# Mutating a minibinder against UPF0260 protein ENH05_00275

The target is the bacterial UPF0260 protein ENH05_00275.

Target sequence: MGGNNDQFWRHKLLHDLTDAQWESLCDGCGQCCLIKFQDEDTDELLHTRLSCKLLDIGACRCTDYDNRHTRVPDCVVIAPDTVGTLDWLPHSCAYRLIAEGRDLHWWHPLVSGDRDSVHQAGVSVRDWAASEEGVPEGKQIRFIVKDSAIKRILTGRPAKIPPNEA

Starting binder: QSLEEILDRLAKRYEASKEFLEVLVEKYMKKHGIESMSDEEVERFLKDLFDRLGDEGIERFMEEHGIRYLGHAR

Predicted structure:
């Protein structure tokens, strides 16, 4: 990855990103790791507050990224050649933004320089998600949260000030 | 007793989110062309679904109303 002034996501084509650059786009929000349903009548995504068992909720990082498909077979790879087809990605997700030709939000770690800014902006699942572990699959539907709660998380607070030195 | 108080109580009783209970009611109303339900009608419907029909009945209800499991990441 280039230095702090490279800003590769603003001038490189998706397929020209190195693997390290591609992986660094993840903002650490944890939203893509939530168990999801779809309402086929409206096409609405129905998120639950349940996270993948492999997600370390406090860090909002996968605890076993390299072996995730063996342990969670329905986990999909977010890759440059397929990202444009992943309509379930969170509205704030860097991969969705870049695929749509949009810039990263102010709270993204690559912009802010602070890995905690995604949490401070209220975008991550850290403060409200719970692991799917111990919840039978047939009962996961019971933990649906409304899109308005997700939208509040995704947009952050309009008056939220970026983290700065105390 | 307000509808919000009923939903809070039933959500705790059935170990479900209030949002899920609202989805169930909305789907029921849409299928039957119902524009409004009284608080008592909502409570009766939810109790009938959870208590009488149980987990299997809820699963069939969701399938009939087009709610599909997507899992972790599609």
């Amino acid at each position: 990855m280039g230095g702090n002034n490279d800003q590769f996501w603003r001038h490189k084509l998706l397929h020209d990103l190195t693997d390290a650059q591609w992986e660094s786009l993840c903002d650490g929000c944890g939203q893509c790791c939530l168990i999801k349903f779809q309402d086929e009548d409206t096409d609405e995504l129905l998120h639950t507050r349940l996270s993948c068992k492999l997600l370390d909720i406090g860090a909002c990082r996968c605890t076993d990224y390299d072996n995730r498909h063996t342990r969670v077979p329905d986990c999909v790879v977010i890759a440059p050649d397929t990202v444009g087809t992943l309509d379930w990605l969170p509205h704030s997700c860097a991969y969705r933004l870049i695929a749509e030709g949009r810039d990263l939000h102010w709270w993204h770690p690559l912009v802010s320089g602070d890995r905690d800014s995604v949490h401070q902006a209220g975008v991550s699942v850290r403060d409200w998600a719970a692991s799917e572990e111990g919840v039978p699959e047939g009962k996961q539907i019971r933990f649906i949260v409304k899109d308005s709660a997700i939208k509040r998380i995704l947009t952050g607070r309009p008056a939220k000030i970026p983290p700065n030195e105390a | 007793q307000s509808l919000e108080e009923i939903l809070d109580r039933l959500a705790k009783r059935y170990e479900a989110s209030k949002e899920f209970l609202e989805v169930l009611v909305e789907k029921y109303m849409k299928k039957h062309g119902i524009e409004s339900m009284s608080d008592e009608e909502v409570e009766r419907f939810l109790k009938d679904l959870f208590d009488r029909l149980g987990d299997e009945g809820i699963e069939r209800f969701m399938e009939e109303h087009g709610i599909r499991y997507l899992g972790h990441a599609r």

Every structure and binding effect described here is predicted by computation, not measured.

## 1. His72Lys

Binder His72, in the C-terminal loop, rests against target Ile35 and Cys52 and hydrogen-bonds to Asp74 and Glu132. With lysine, predicted binding is about the same, so the starting design remains the current lead. Lys72 forms a salt bridge with Glu132 but loses Asp74, probably an even trade.

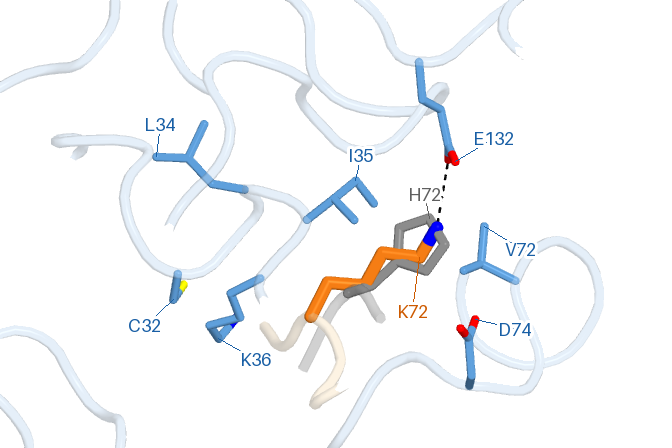
His72Lys near target Ile35, Asp74 and Glu132, with the old side chain gray, the new one orange and target residues blue. Here and below, any dashes link polar atoms that lie close in one sampled model; the text follows the consensus of the predictions, so the two can differ.

## 2. Glu22Gln, Ile58Asp, Gly71Tyr

In the binder's helices, Glu22 has no stable target contact and Ile58 grazes target Arg142; loop residue Gly71 shares a backbone hydrogen bond with target Lys36. The variant is expected to bind about equally well and is not kept. Tyr71 meets target Val76 but loses the backbone bond. Asp58 takes over binder Asp55's salt bridge to Arg142, so gains and losses may cancel.

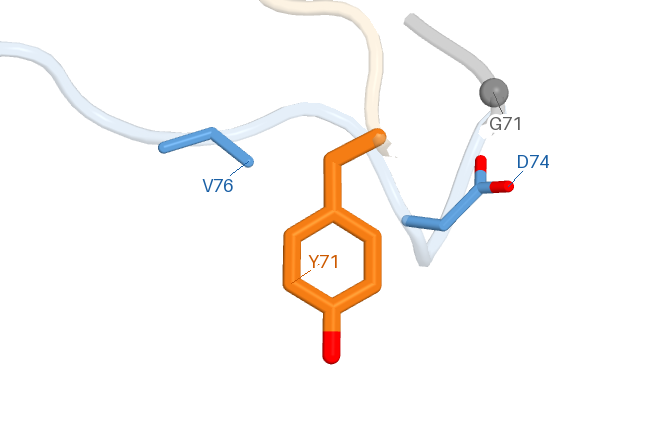
Gly71Tyr beside target Asp74 and Val76, with the old binder overlaid on the new pose.

## 3. Lys30Arg, Gly71Asn

Lys30, in binder helix 2, brushes target Asp41, while Gly71 offers only its backbone bond. This variant is predicted to bind more tightly and becomes the current lead. Asn71 keeps that bond, adds a side-chain hydrogen bond to target Lys36, and lies against Val76 and Trp88. Arg30 hardly reaches the target, making asparagine the likelier contributor, though neither mutation is tested alone.

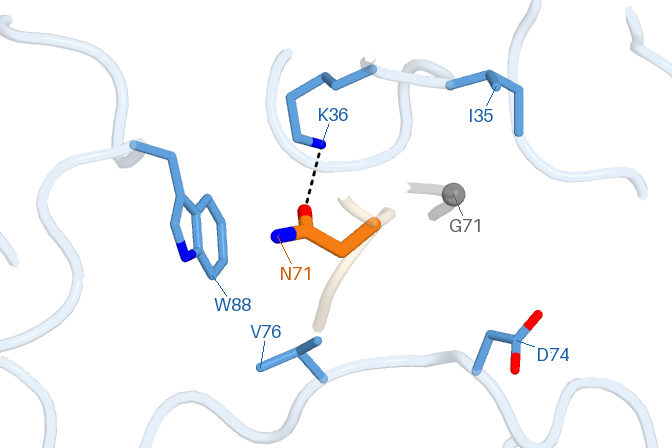
Gly71Asn among target Lys36, Val76 and Trp88.

## 4. Glu15Met, Ser17Asp, Asp55Phe

In the binder's first loop, Glu15 skims target Arg142 and Phe143, and Ser17 hydrogen-bonds to the backbone of Arg142 and Ile144. Asp55, in binder helix 4, forms salt bridges with target Lys139 and Arg142. The variant is expected to be a far weaker binder. It cannot be placed reliably, but phenylalanine cannot make those bridges, and aspartate lacks serine's hydrogen-bond donor.

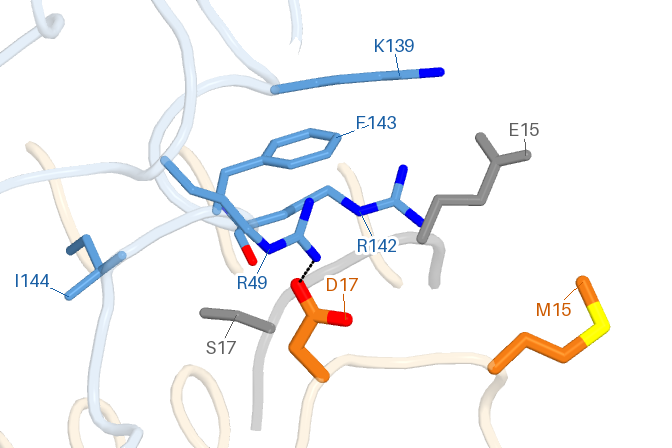
Ser17Asp and Glu15Met near target Arg142, Phe143 and Ile144.

## 5. Phe20Glu, Phe50Val, Arg74Met

Binder Phe20 covers target Ile141 and Arg142, and binder Phe50 also touches Arg142. In the current lead, the terminal Arg74 pairs with target Glu23 and hydrogen-bonds to Tyr65 and Tyr95. Predicted binding is far weaker, with no trustworthy arrangement of the complex. Putting a charge against isoleucine, shrinking Phe50 and removing arginine's polar network could each contribute.

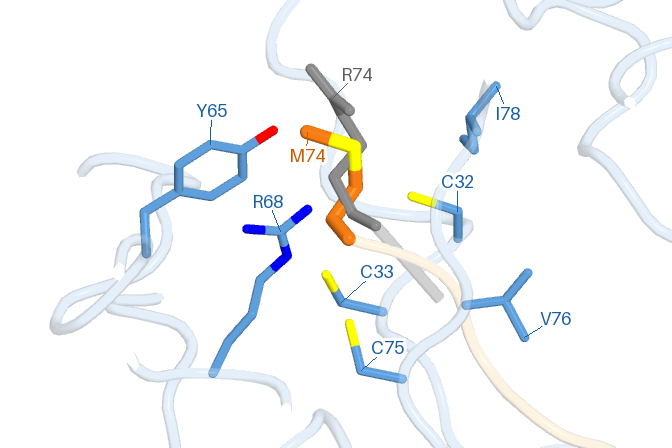
Arg74Met near target Tyr65, Arg68 and Val76.

## 6. Arg74Tyr

Besides its side-chain contacts, binder Arg74 hydrogen-bonds through its backbone to target Arg68 and Val76. The tyrosine variant is predicted to bind more weakly. Tyr74 merely grazes Val76, suggesting that a rigid, neutral ring cannot replace a long, charged hydrogen-bond donor here.

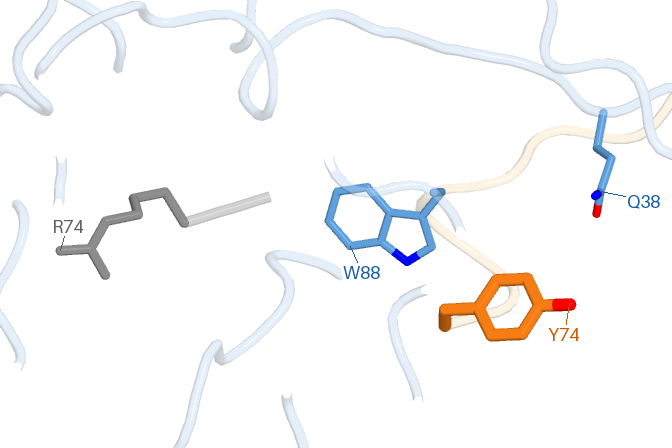
Arg74Tyr with target Gln38 and Trp88, the old binder superposed on the new pose.

## 7. Ala73Pro

Binder Ala73 nestles against target Val76 and Trp88 and shares a backbone hydrogen bond with Cys32. Proline is expected to make a weaker binder. Those contacts give way to a glancing one with target Asp74, plausibly because proline lacks an amide hydrogen and restricts the loop's shape.

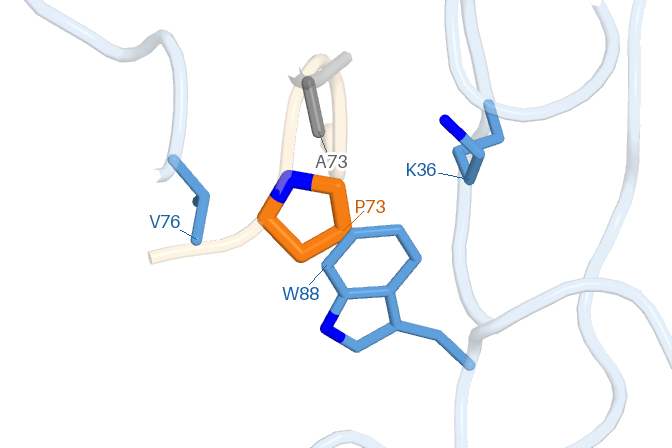
Ala73Pro near target Lys36, Val76 and Trp88, with the old binder overlaid on the new pose.

## 8. Tyr14Ala, Ser17Met, Arg74Val

Tyr14, in binder helix 1, hydrogen-bonds through its backbone to target Arg142. Binder Ser17 holds the nearby target backbone, and binder Arg74 reaches target Glu23. The variant is predicted to bind far more weakly. No dependable structure shows why, though stripping polar side chains from two separate patches may loosen both.

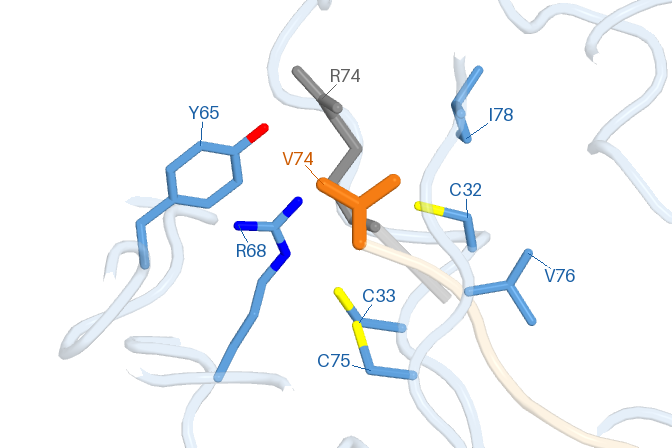
Arg74Val near target Tyr65, Arg68 and Val76.

## 9. Arg68Leu, Tyr69Phe, Arg74Met

On the binder's strand, Arg68 forms a salt bridge with target Glu40, and Tyr69 lies against target Ile35, Phe37 and Asp74. Binder Arg74 holds its polar network. The result is expected to be a weaker binder. Phe69 keeps the ring contacts and Leu68 the backbone pairing, but Met74 moves to target Cys33 and Cys62. Losing both arginines' salt bridges is a likely cost.

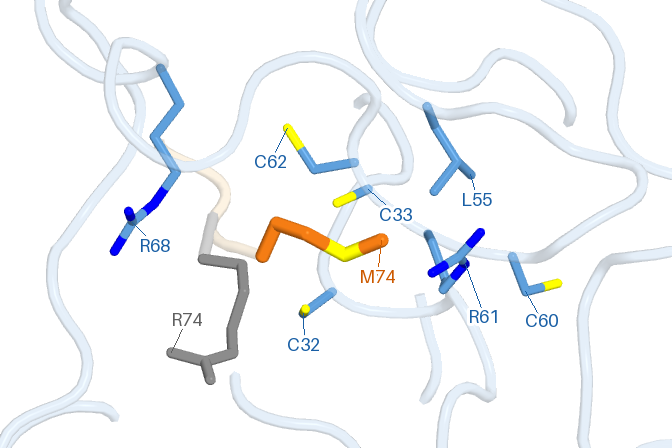
Arg74Met beside target Cys33, Cys62 and Arg68.

## 10. Phe20His, Asp55His, Arg68Ala

Binder Phe20 sits against target Ile141 and Arg142. Binder Asp55 pairs with target Lys139 and Arg142, and binder Arg68 with target Glu40. The variant is predicted to bind much more weakly, and its placement is uncertain. A more polar ring and the removal of complementary charges may compound each other.

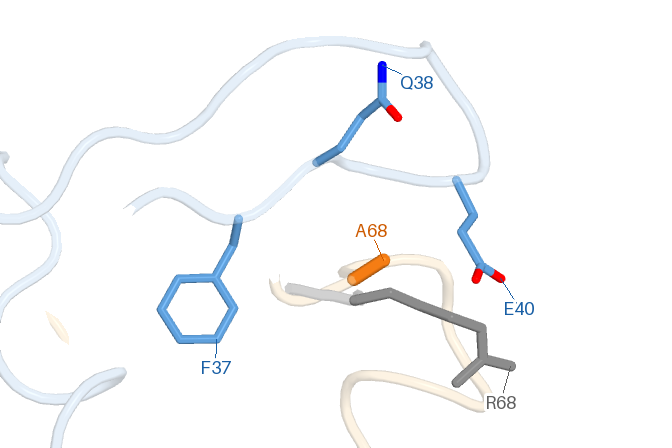
Binder Arg68Ala beside target Phe37, Gln38 and Glu40.

## 11. Glu59Tyr, Met62Arg

In binder helix 4, Glu59 just reaches target Gly138, and Met62 leans on target Ile141. Together the mutations are expected to weaken binding. Arg62 still touches Ile141, but binder Ile67 loses target Phe37 and Asp39, and binder Asp55 loses its bridge to target Lys139. A charge on this hydrophobic patch may be responsible, though the pair cannot establish that.

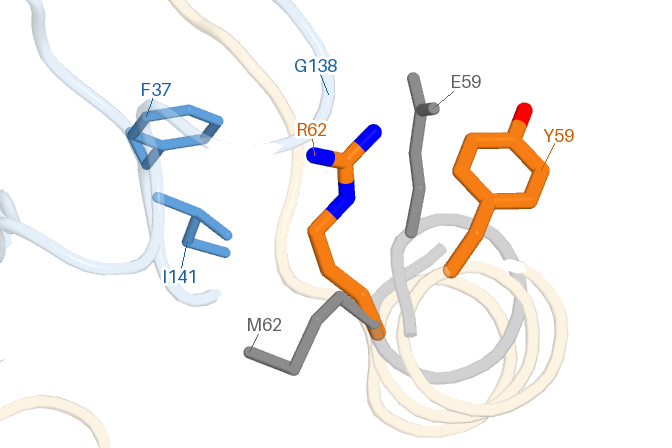
Met62Arg and Glu59Tyr near target Phe37, Gly138 and Ile141.

## 12. Glu15Asn, Leu70Ala, His72Arg

Binder Glu15 makes only marginal contact. In the C-terminal loop, Leu70 touches target Lys36, Phe37, Gln38 and Trp88, while His72 sits among target Cys33, Ile35, Cys52 and Val72. This variant is expected to be a stronger binder and becomes the current lead.

Arg72 forms salt bridges with target Asp74 and Glu132, Asn15 hydrogen-bonds to target Lys146, and Ala70 retains the backbone bond to target Lys36. The binder shifts: its first loop gives up contacts with target Arg142, while its Glu19 gains target Lys151. Better charge matching may help, but the three mutations' contributions cannot be separated.

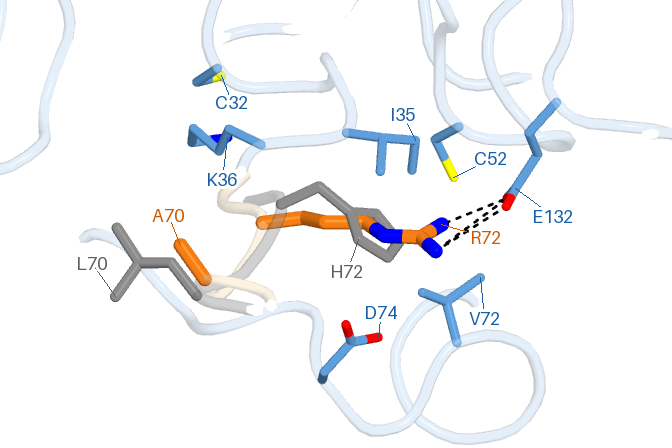
His72Arg and Leu70Ala with target Lys36, Asp74 and Glu132.

## 13. His32Arg

His32, in binder helix 2, has no lasting contact with the target. Predicted binding is essentially unchanged, and the current lead stays. Arg32 finds no partner either, presumably because it lies outside the interface.

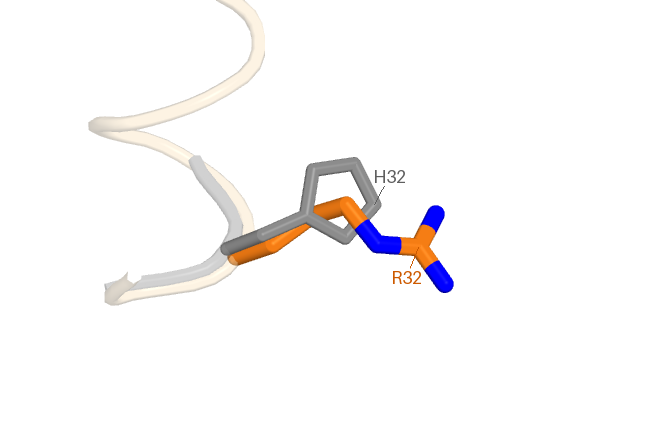
His32Arg, with no target residue close enough to draw.

## 14. Glu59Tyr

Binder Glu59 now hydrogen-bonds to the backbone of target Gly138. With tyrosine as the only mutation, the variant is predicted to bind more tightly and becomes the current lead. The ring lies against target Glu137 and Gly138, probably adding contact surface while removing a negative charge near Glu137. This casts suspicion on Met62Arg in variant 11, although the background and pose have since changed.

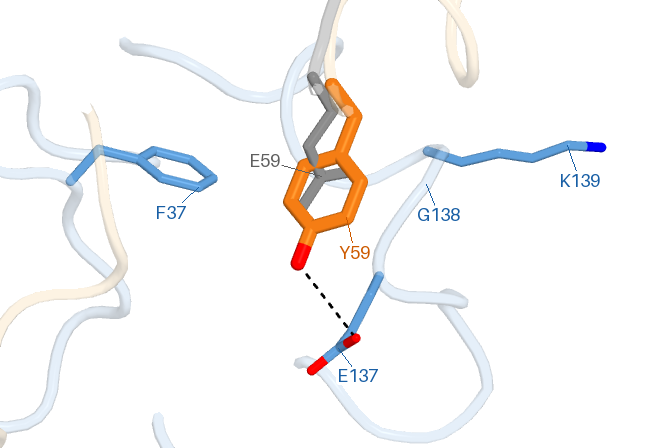
Glu59Tyr beside target Glu137 and Gly138.

## 15. Phe20Trp, Arg30Met, Ile67Leu

Binder Phe20 fits among target Leu46, Ile141 and Ile144. Binder Arg30 now pairs with target Asp41, and the strand's Ile67 lightly touches target Phe37 through Asp39. A far weaker binder is expected, and no convincing complex emerges. Tryptophan may be too bulky, and methionine forfeits a salt bridge.

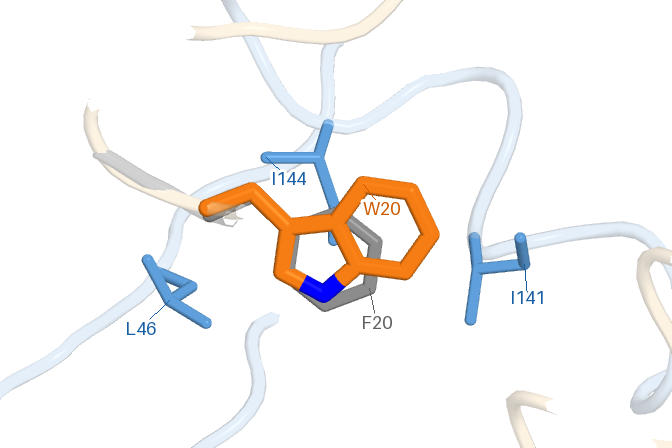
Phe20Trp among target Leu46, Ile141 and Ile144, with the variant overlaid on the earlier design's pose.

## 16. Arg72Met

Binder Arg72 lies along target Ile35, Cys52 and Val72, shares backbone hydrogen bonds with Asp74 and Val76, and pairs with Glu132. The methionine variant is predicted to bind more weakly. The binder shifts, Met72 moves to target Leu45, Val76 and Trp88, and binder Asn15 and Glu19 lose their bonds to target Lys146 and Lys151. Arginine probably helps fix the loop in place; since lysine only matched histidine, charge alone may not explain its effect.

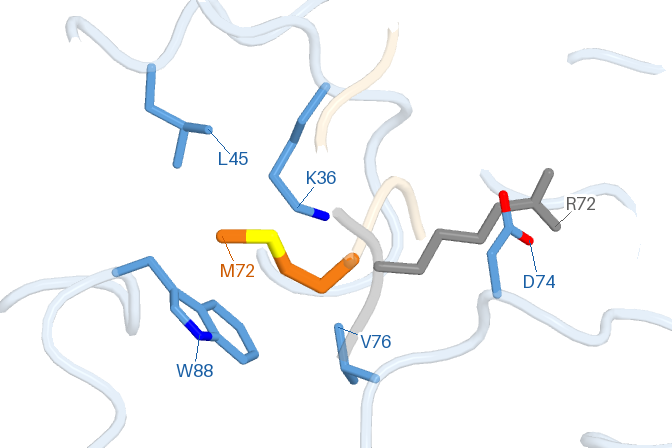
Arg72Met near target Leu45, Val76 and Trp88, with the old binder superposed on the new pose.

## What the target wants from a binder

The best design is variant 14, carrying Glu15Asn, Lys30Arg, Glu59Tyr, Leu70Ala, Gly71Asn and His72Arg. It is predicted to bind far more tightly than the start, with a confidently modelled interface.

Final binder: QSLEEILDRLAKRYNASKEFLEVLVEKYMRKHGIESMSDEEVERFLKDLFDRLGDEGIYRFMEEHGIRYANRAR

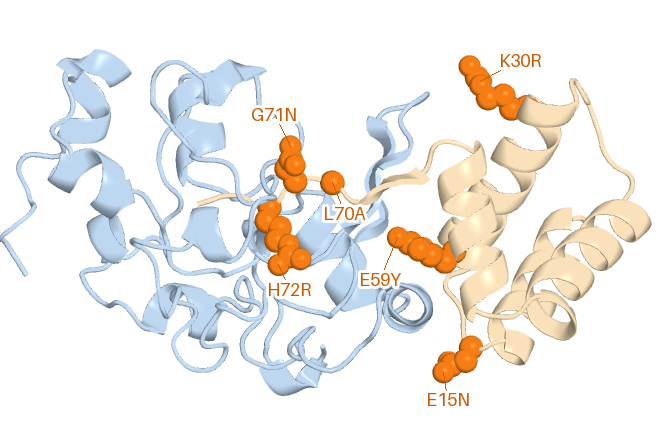
The final complex, with the target pale blue, the binder pale orange and side chains that differ from the start as orange spheres.

The predictions favor a binder whose residues 66, 68 and 70 pair with the backbone of target Glu40, Gln38 and Lys36. The following binder loop does best with asparagine at 71, arginine at 72 facing target Glu132, alanine at 73, and arginine at 74 reaching target Glu23, Tyr65 and Tyr95.

On the binder's helices, they favor hydrophobic Phe20 and Met62 around target Ile141, and tyrosine at 59 against target Glu137 and Gly138. Complementary charges complete the modelled interface: binder Lys27, Arg30 and Arg68 meet the target's acidic Asp39 to Asp41, while binder Glu19 and Asp55 meet target Lys151 and Arg142.

Single mutations argue against methionine at 72, proline at 73 and tyrosine at 74. Replacing binder Ser17, Phe20, Asp55, Met62 or Arg68 also looks unfavorable, though that evidence comes only from combined mutations.